Engineer: The target is an ester cyclase from unclassified Anaerolineae: MSVREIAESFTKAMNSGDWEKVESFLSEDFKFMGPVPEPMSGKQWVRLSKSMLRAFPDIQYHFRIDSIEGDVVRTTTRLTGTHTGGLDLTAMGLGVIPATGISFSNPEEEGEAVVKGDKVVSLHVKSVEGSGLMGILQKIGVEVPVK

The starting design is a 77-residue minibinder: SLSEEDKELFEKYEREFLRLILLYLDIIDDEDADEEDASEKLKKVMTKEQLKEMFQFFDEYFKKKGGKGKFIFKFDF

In silico complex, binder last:
Amino acid sequence: MSVREIAESFTKAMNSGDWEKVESFLSEDFKFMGPVPEPMSGKQWVRLSKSMLRAFPDIQYHFRIDSIEGDVVRTTTRLTGTHTGGLDLTAMGLGVIPATGISFSNPEEEGEAVVKGDKVVSLHVKSVEGSGLMGILQKIGVEVPVK
Amino acid sequence: SLSEEDKELFEKYEREFLRLILLYLDIIDDEDADEEDASEKLKKVMTKEQLKEMFQFFDEYFKKKGGKGKFIFKFDF
């Protein structure tokens, strides 16, 4: 498969929210890099993304290919969605936050995917202020008990 | 306006926030995991006092930005 064919199929899978298909494109040593404490494995990234899909069933990545240079695919993504499912913040002691019905639209994030063979081996997203999960929480207005 | 120190601390707390979520997801995916063990592992990353500080920081940070879609944190520990 060409780099373009892999990138186009990966993009289609991302934009359809088909995380089983997305995972099928990831190499065993895949790393997601960006506003994360450490590079995430494919398993961690897919698991987090499925958790997001449960909270925001209509989540859209608006993932697109901007250019391809050798093995490097330059990308743009922009998260949008509506809080119509449970948002599990149990890790924070908040339990599952019930749906608010509030929609969010994050700013665009630039990224780079590296394709080797038939697999995506890395995805690096340049975080911008107002993006990511914290950006989503800020937009939907999650109430967190204080004292 | 926000200081460089505020932005650096925001990024630090954002990473800690995500670390806790990823740890939790790993724990609940483990068939051998015990809920009490999960609570102890999460407390090793952030205590309840540290969580309170983090949420208070986020609340103040977003107020300084003039927050739309209010990000309101209420602690009840």
């Amino acid at each position: 498969m060409s780099v373009r064919e892999i990138a186009e199929s990966f993009t289609k899978a991302m934009n359809s929210g088909d995380w089983e298909k997305v995972e099928s494109f990831l190499s065993e040593d895949f790393k997601f890099m960006g506003p994360v404490p450490e590079p995430m494995s494919g398993k961690q990234w897919v698991r987090l993304s499925k958790s997001m899909l449960r909270a925001f069933p209509d989540i859209q990545y608006h993932f697109r290919i901007d250019s391809i240079e050798g093995d490097v695919v330059r990308t743009t993504t922009r998260l949008t969605g509506t809080h119509t499912g449970g948002l599990d913040l149990t890790a924070m002691g908040l339990g599952v936050i019930p749906a608010t019905g509030i929609s969010f639209s994050n700013p665009e994030e630039e990224g780079e995917a590296v394709v080797k063979g038939d697999k995506v081996v890395s995805l690096h997203v340049k975080s911008v202020e107002g993006s990511g999960l914290m950006g989503i929480l800020q937009k939907i207005g999650v109430e967190v008990p204080v004292k | 306006s926000l200081s460089e120190e505020d932005k650096e601390l925001f990024e630090k707390y954002e990473r800690e926030f995500l670390r806790l979520i990823l740890l939790y997801l790993d724990i609940i995916d483990d068939e051998d995991a015990d809920e009490e063990d999960a609570s102890e592992k999460l407390k090793k990353v952030m205590t309840k006092e540290q969580l309170k500080e983090m949420f208070q920081f986020f609340d103040e940070y977003f107020k300084k930005k003039g927050g739309k879609g209010k990000f309101i944190f209420k602690f009840d520990f």

How does it sit?

Analyst: Every structure and outcome here is predicted, with no measured binding data behind it. The binder's first helix lies across target V36, P37, M40 and L48, with binder F17 against target M92, L133, M134 and L137, and binder D26 and D29 pairing with target R47. Its third helix also covers target M92 and M134, and its closing strand hydrogen-bonds to the backbone of target V144 and V146.

Engineer: Do the replacements E14Y and K74T give the target a stronger partner?

Analyst: No, a weaker one is predicted. Originally, binder E14 rests against target M134, while binder K74 forms a salt bridge with target E143. Threonine cannot supply that charge, which may matter, but the candidate has no reliable pose to separate the two effects.

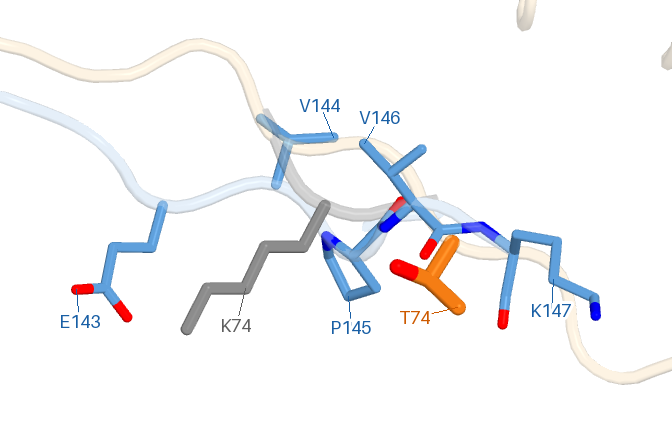
K74T laid onto the earlier pose beside target E143 to K147, with the old side chain gray, the new one orange and target residues blue. In every panel, a dashed line is a polar contact in that particular model; the discussion ignores those that don't recur across predictions.

Engineer: Would L22A with K68Y be a gain or a loss for binding?

Analyst: A predicted loss. Binder L22 fits against target M40 and L48, whereas alanine only grazes M40 and Q44, and binder L18 slips off target P37 and L48. Position 68 keeps its backbone bond to target Q138, so an underfilled hydrophobic patch seems the likelier cause.

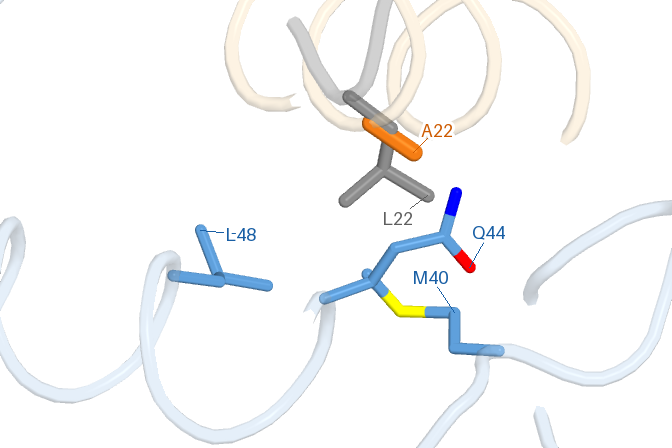
L22A with target M40, Q44 and L48.

Engineer: Could D26L and I72G give the binder a tighter hold?

Analyst: No, a far looser hold is expected, with no dependable pose. Leucine cannot make binder D26's salt bridge to target R47. Glycine removes the side chain lying against target E143 and may loosen the binder's strand. Either could be responsible.

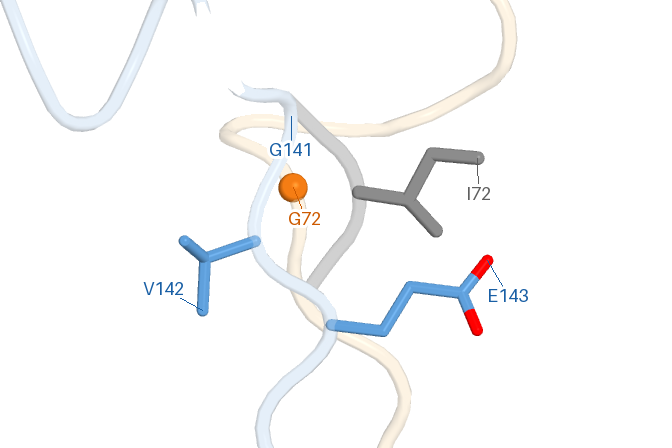
I72G with target G141, V142 and E143.

Engineer: Does a candidate with L25Q and S39V make a stronger partner?

Analyst: Yes, a much stronger one in the predictions, and it becomes the current lead. Binder L25 lay against target R47, L48 and S51. Glutamine stays against R47 and hydrogen-bonds to S51, plausibly suiting this polar edge better. Binder V39 brushes target T90, where serine made no lasting contact. Binder D26 gains a bond to target Q44, and binder D29 and D30 pair with target K43, though binder Y24 loses target D88. Neither replacement can take sole credit.

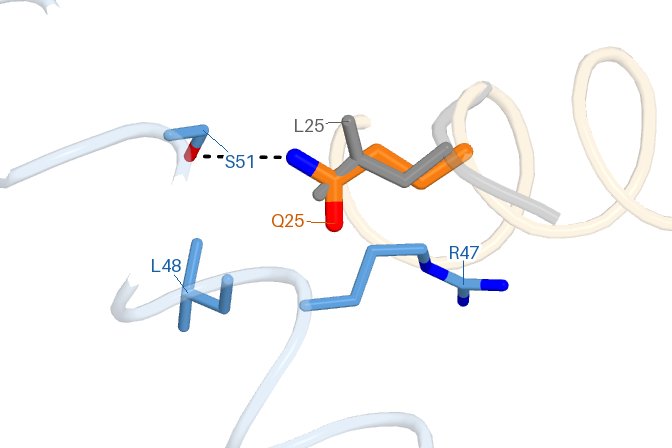
L25Q with target R47, L48 and S51.

Engineer: Would R15E, L51K and F75Y be a gain or a loss against that lead?

Analyst: Neither, by prediction, so they are dropped. Binder position 15 touches target V36 and P37 with either charge. Binder K51 only skims target M92, which binder M54 now contacts, and binder Y75 leaves target V146 for T90 and G93. These exchanges may cancel out.

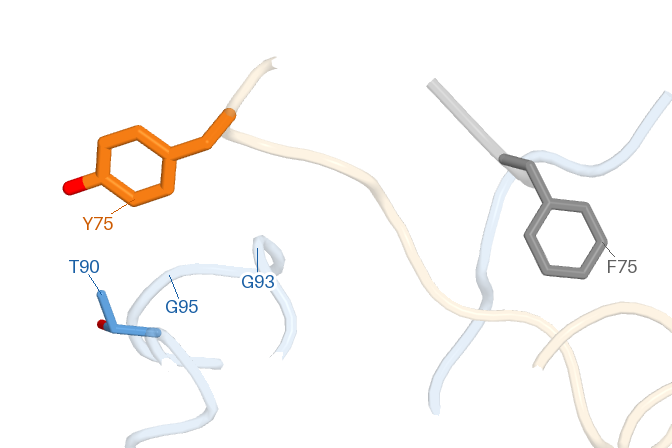
F75Y with target T90, G93 and G95, the old binder laid onto the new pose.

Engineer: Could L51V, F55L and F73V tighten the hold?

Analyst: Yes, a tighter hold is predicted, and this candidate is now the current lead. Binder V51 keeps target M92, binder L55 moves from target M92 and V144 to L94, and binder V73 only lightly touches the target strand. Binder F17 gains target L89, while binder F10 loses target M134. Smaller hydrophobic side chains may let the surfaces settle together, but their individual shares are unknown.

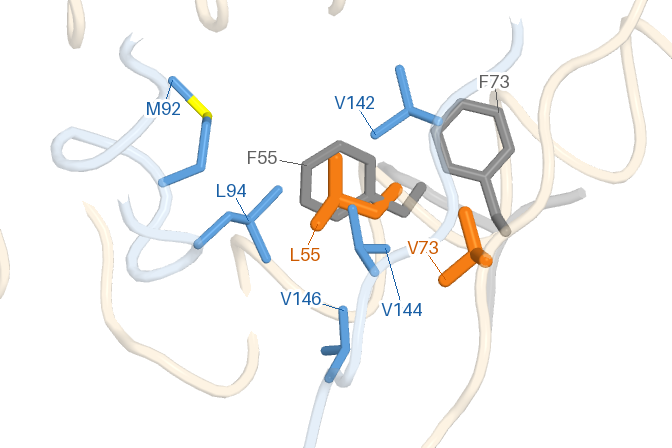
F55L and F73V with target M92, L94, V142, V144 and V146.

Engineer: Do R15K, L22I and D76L give the target a stronger partner?

Analyst: No, an equivalent one is expected, so the lead stays. Binder K15 keeps target V36 and P37. Binder I22 retains target M40 and trades L48 for P37 and Q44, apparently filling the patch adequately. Binder L76 exchanges a salt bridge with target K147 for contact with P145.

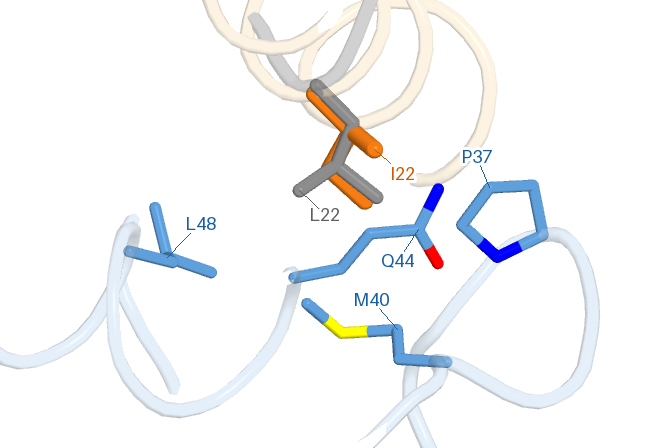
L22I with target P37, M40, Q44 and L48.

Engineer: Would just R15K and D76L be a gain or a loss?

Analyst: Neither, as modelled. Both make the same contacts as in the previous candidate, although binder K70 loses its backbone bond to target Q138. The matching outcomes suggest that L22I is neutral and the bridge to target K147 dispensable.

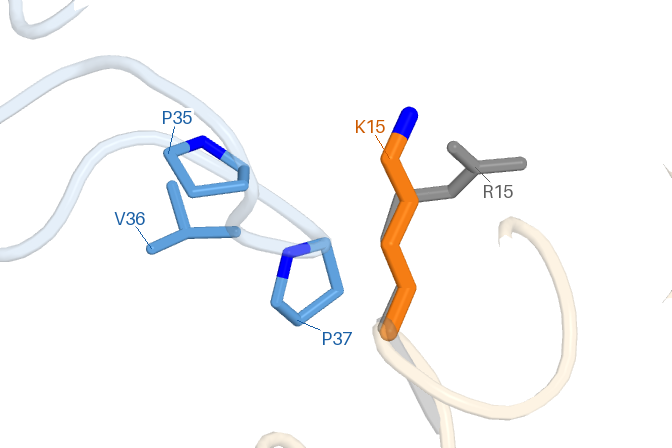
R15K with target P35, V36 and P37.

Engineer: Could L22I, K52R and I72T make the binder hold tighter?

Analyst: No, the predicted hold stays similar. Binder I22 meets target M40 and Q44. Binder R52 reaches target V146 and the K147 backbone, where lysine had no regular contact. Binder T72 keeps the backbone bond to target V142 and adds one to V144. Threonine, branched like isoleucine, suits strands, yet the extra contacts bring no evident benefit.

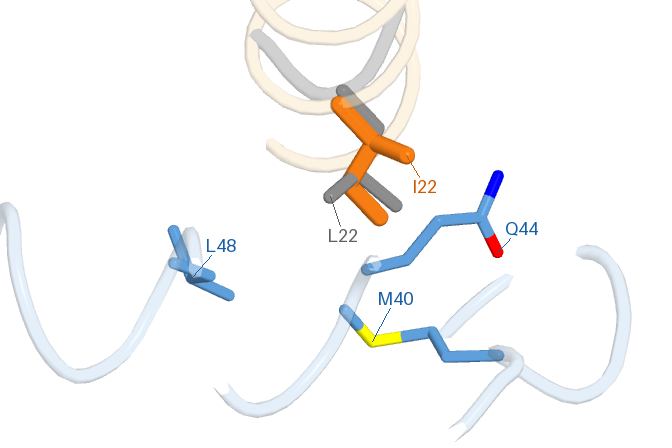
L22I with target M40, Q44 and L48.

Engineer: Is the binder a stronger partner with R15K, K43R and I72T?

Analyst: No, it is computed to be equivalent. Binder K43 has no persistent target contact, while arginine there hydrogen-bonds to the backbone of target A91. Binder K15 stays against target V36 and P37, and binder T72 again bonds to target V142 and V144.

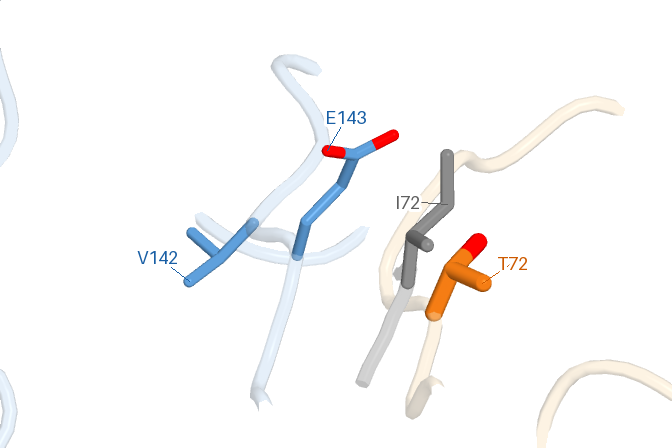
I72T with target V142 and E143.

Engineer: Would K43R and I72T alone be a gain or a loss?

Analyst: Neither is predicted. Binder R43 again reaches target A91, and binder T72 touches target V142 and E143, while binder D29 loses its bridge to target K43. Leaving out R15K makes no clear difference.

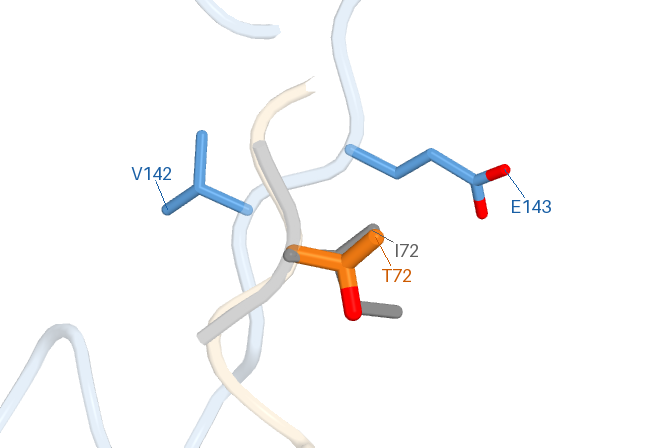
I72T with target V142 and E143.

Engineer: Could F58R, I72L and K74E give a tighter hold?

Analyst: No, the modelled hold is much looser, and the pose shifts. Binder position 58 leaves target M134 for G93 and L94, positions 72 and 74 detach from the target strand, and binder F17 loses target L89, L133 and L137. Arginine probably suits the hydrophobic site poorly, and glutamate could repel target E143, but the blame cannot be divided.

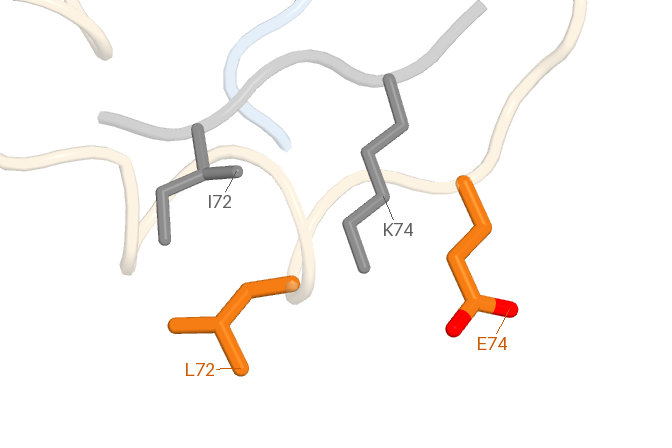
I72L and K74E, the old binder laid onto the new pose, with no target residue near enough to draw.

Engineer: Do K52R, I72T and D76L offer the target a stronger partner?

Analyst: No, the prediction is an equivalent one. Binder R52 reaches target V146 and K147, and binder L76 swaps the K147 salt bridge for contact with target P145. Binder T72 and L76 both keep backbone bonds to the target strand, which may matter more than their side chains.

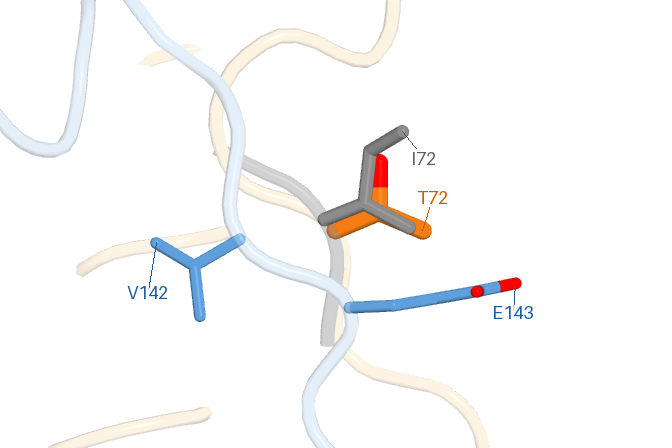
I72T with target V142 and E143.

Engineer: Would R19F, D26V and D76E be a gain or a loss?

Analyst: A large predicted loss, with no trustworthy pose. In the lead, binder R19 lies against target P37, D26 engages target Q44 and R47, and D76 pairs with target K147. Valine can make neither of D26's polar bonds. That echoes the D26L candidate, though both carry other replacements.

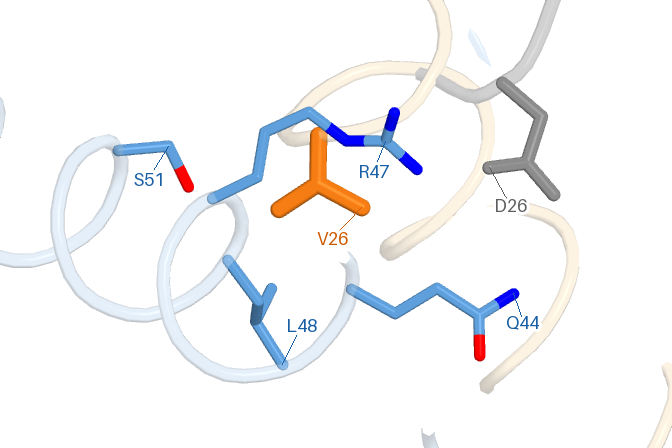
D26V laid onto the earlier pose, with target Q44, R47, L48 and S51.

Engineer: Could L22I, D34T and K43R tighten the binder's hold?

Analyst: No, a similar hold is expected. Binder I22 and R43 repeat their contacts with target M40, Q44 and A91, and binder position 34 stays off the interface. Binder D30 gains a bridge to target R47 as binder D29 loses one to target K43, perhaps an even trade.

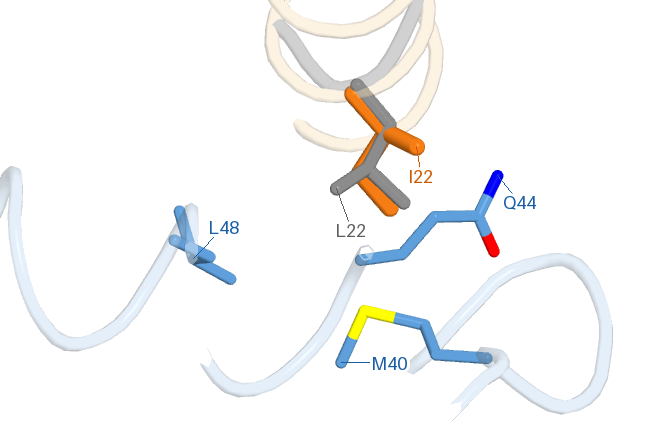
L22I with target M40, Q44 and L48.

Engineer: Does a candidate with L22H, F62L and K74E make a stronger partner?

Analyst: No, a far weaker one is predicted, and its placement is uncertain. Histidine brings polarity to the site facing target M40 and L48, leucine removes the ring covering target M134 and Q138, and glutamate reverses the charge facing target E143. Any of these could contribute.

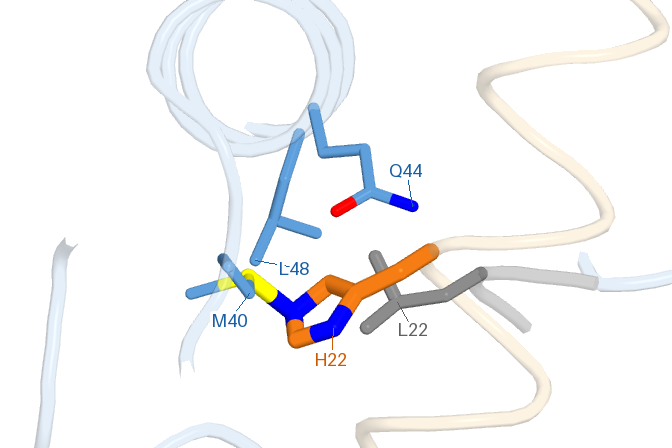
L22H with target M40, Q44 and L48.

Engineer: Would R15K with E35A be a gain or a loss?

Analyst: Neither, in the predictions. Binder K15 keeps target V36 and P37, and binder position 35 only brushes target T90 before and after, so its charge probably matters little. Binder F10 regains target M134 without apparent benefit.

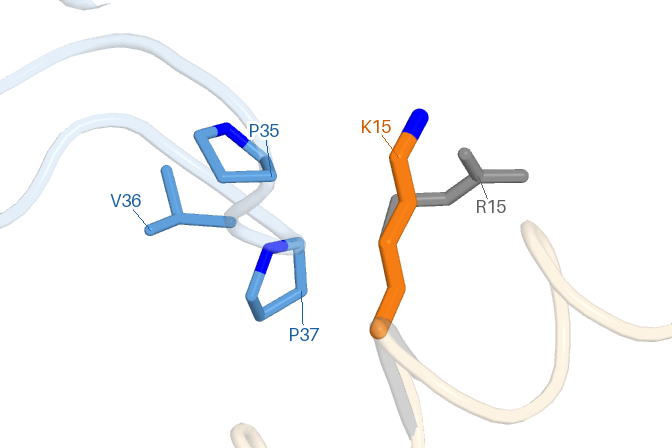
R15K with target P35, V36 and P37.

Engineer: Could K65A, I72T and F75L give a tighter hold?

Analyst: No, the computed hold stays similar. Binder A65 gives up the salt bridge to target E129, and binder L75 meets target V146 more lightly than phenylalanine did. Binder T72 preserves the strand pairing, so those weakened contacts may be peripheral.

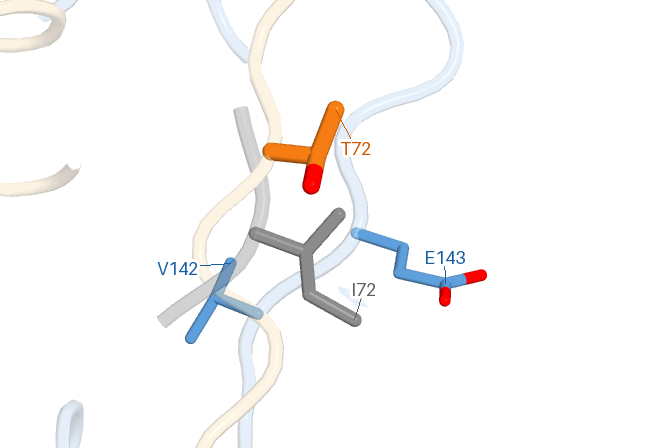
I72T with target V142 and E143.

Engineer: Do V73T and D76E give the target a stronger partner?

Analyst: No, an equivalent one is predicted. Binder position 73 loses its faint contact with the target strand, and position 76 lets go of target V146 and K147. Both appear tolerant, which points to R19F or D26V as the trouble in the earlier D76E candidate.

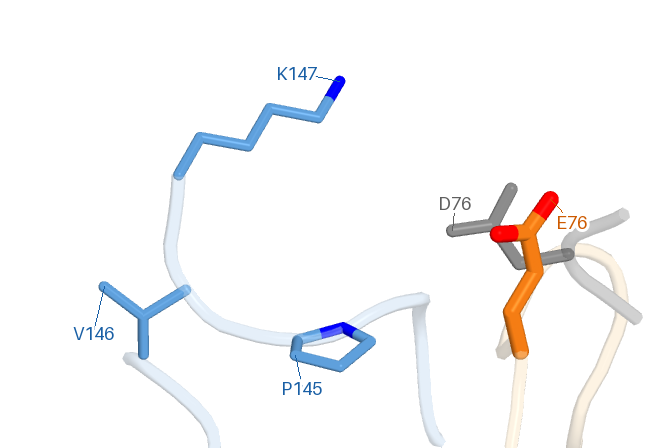
D76E with target P145, V146 and K147.

Engineer: Which design is best overall?

Analyst: The one carrying L25Q, S39V, L51V, F55L and F73V. It has a confidently modelled interface and is predicted to bind far better than the start: SLSEEDKELFEKYEREFLRLILLYQDIIDDEDADEEDAVEKLKKVMTKEQVKEMLQFFDEYFKKKGGKGKFIVKFDF

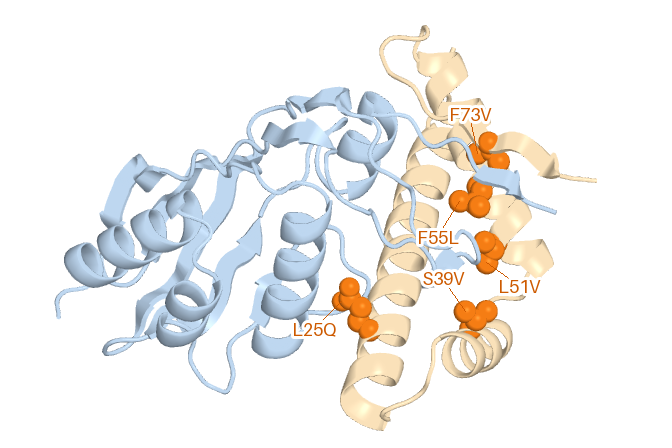
The whole final complex, target pale blue and binder pale orange, with side chains that differ from the start as orange spheres.

Engineer: What does this target want from a binder?

Analyst: The predictions favor a hydrophobic center, with binder F17, F58, F62 and F71 around target M134, and leucine or isoleucine at binder 22 against target M40. They favor a polar edge, with binder Q25 bonding to target S51 and binder D26, D29 and D30 facing target Q44, R47 and K43. Smaller hydrophobic residues at binder 51, 55 and 73 help as a group. The binder's strand should pair with the target's, with isoleucine or threonine at 72 and lysine at 74 opposite target E143. Binder positions 15, 43, 52, 65, 75 and 76 tolerate the replacements seen here.

The changes to avoid, each inferred from combined replacements, are alanine or histidine at binder 22, hydrophobic residues at 26, arginine at 58, glycine at 72 and loss of the positive charge at 74.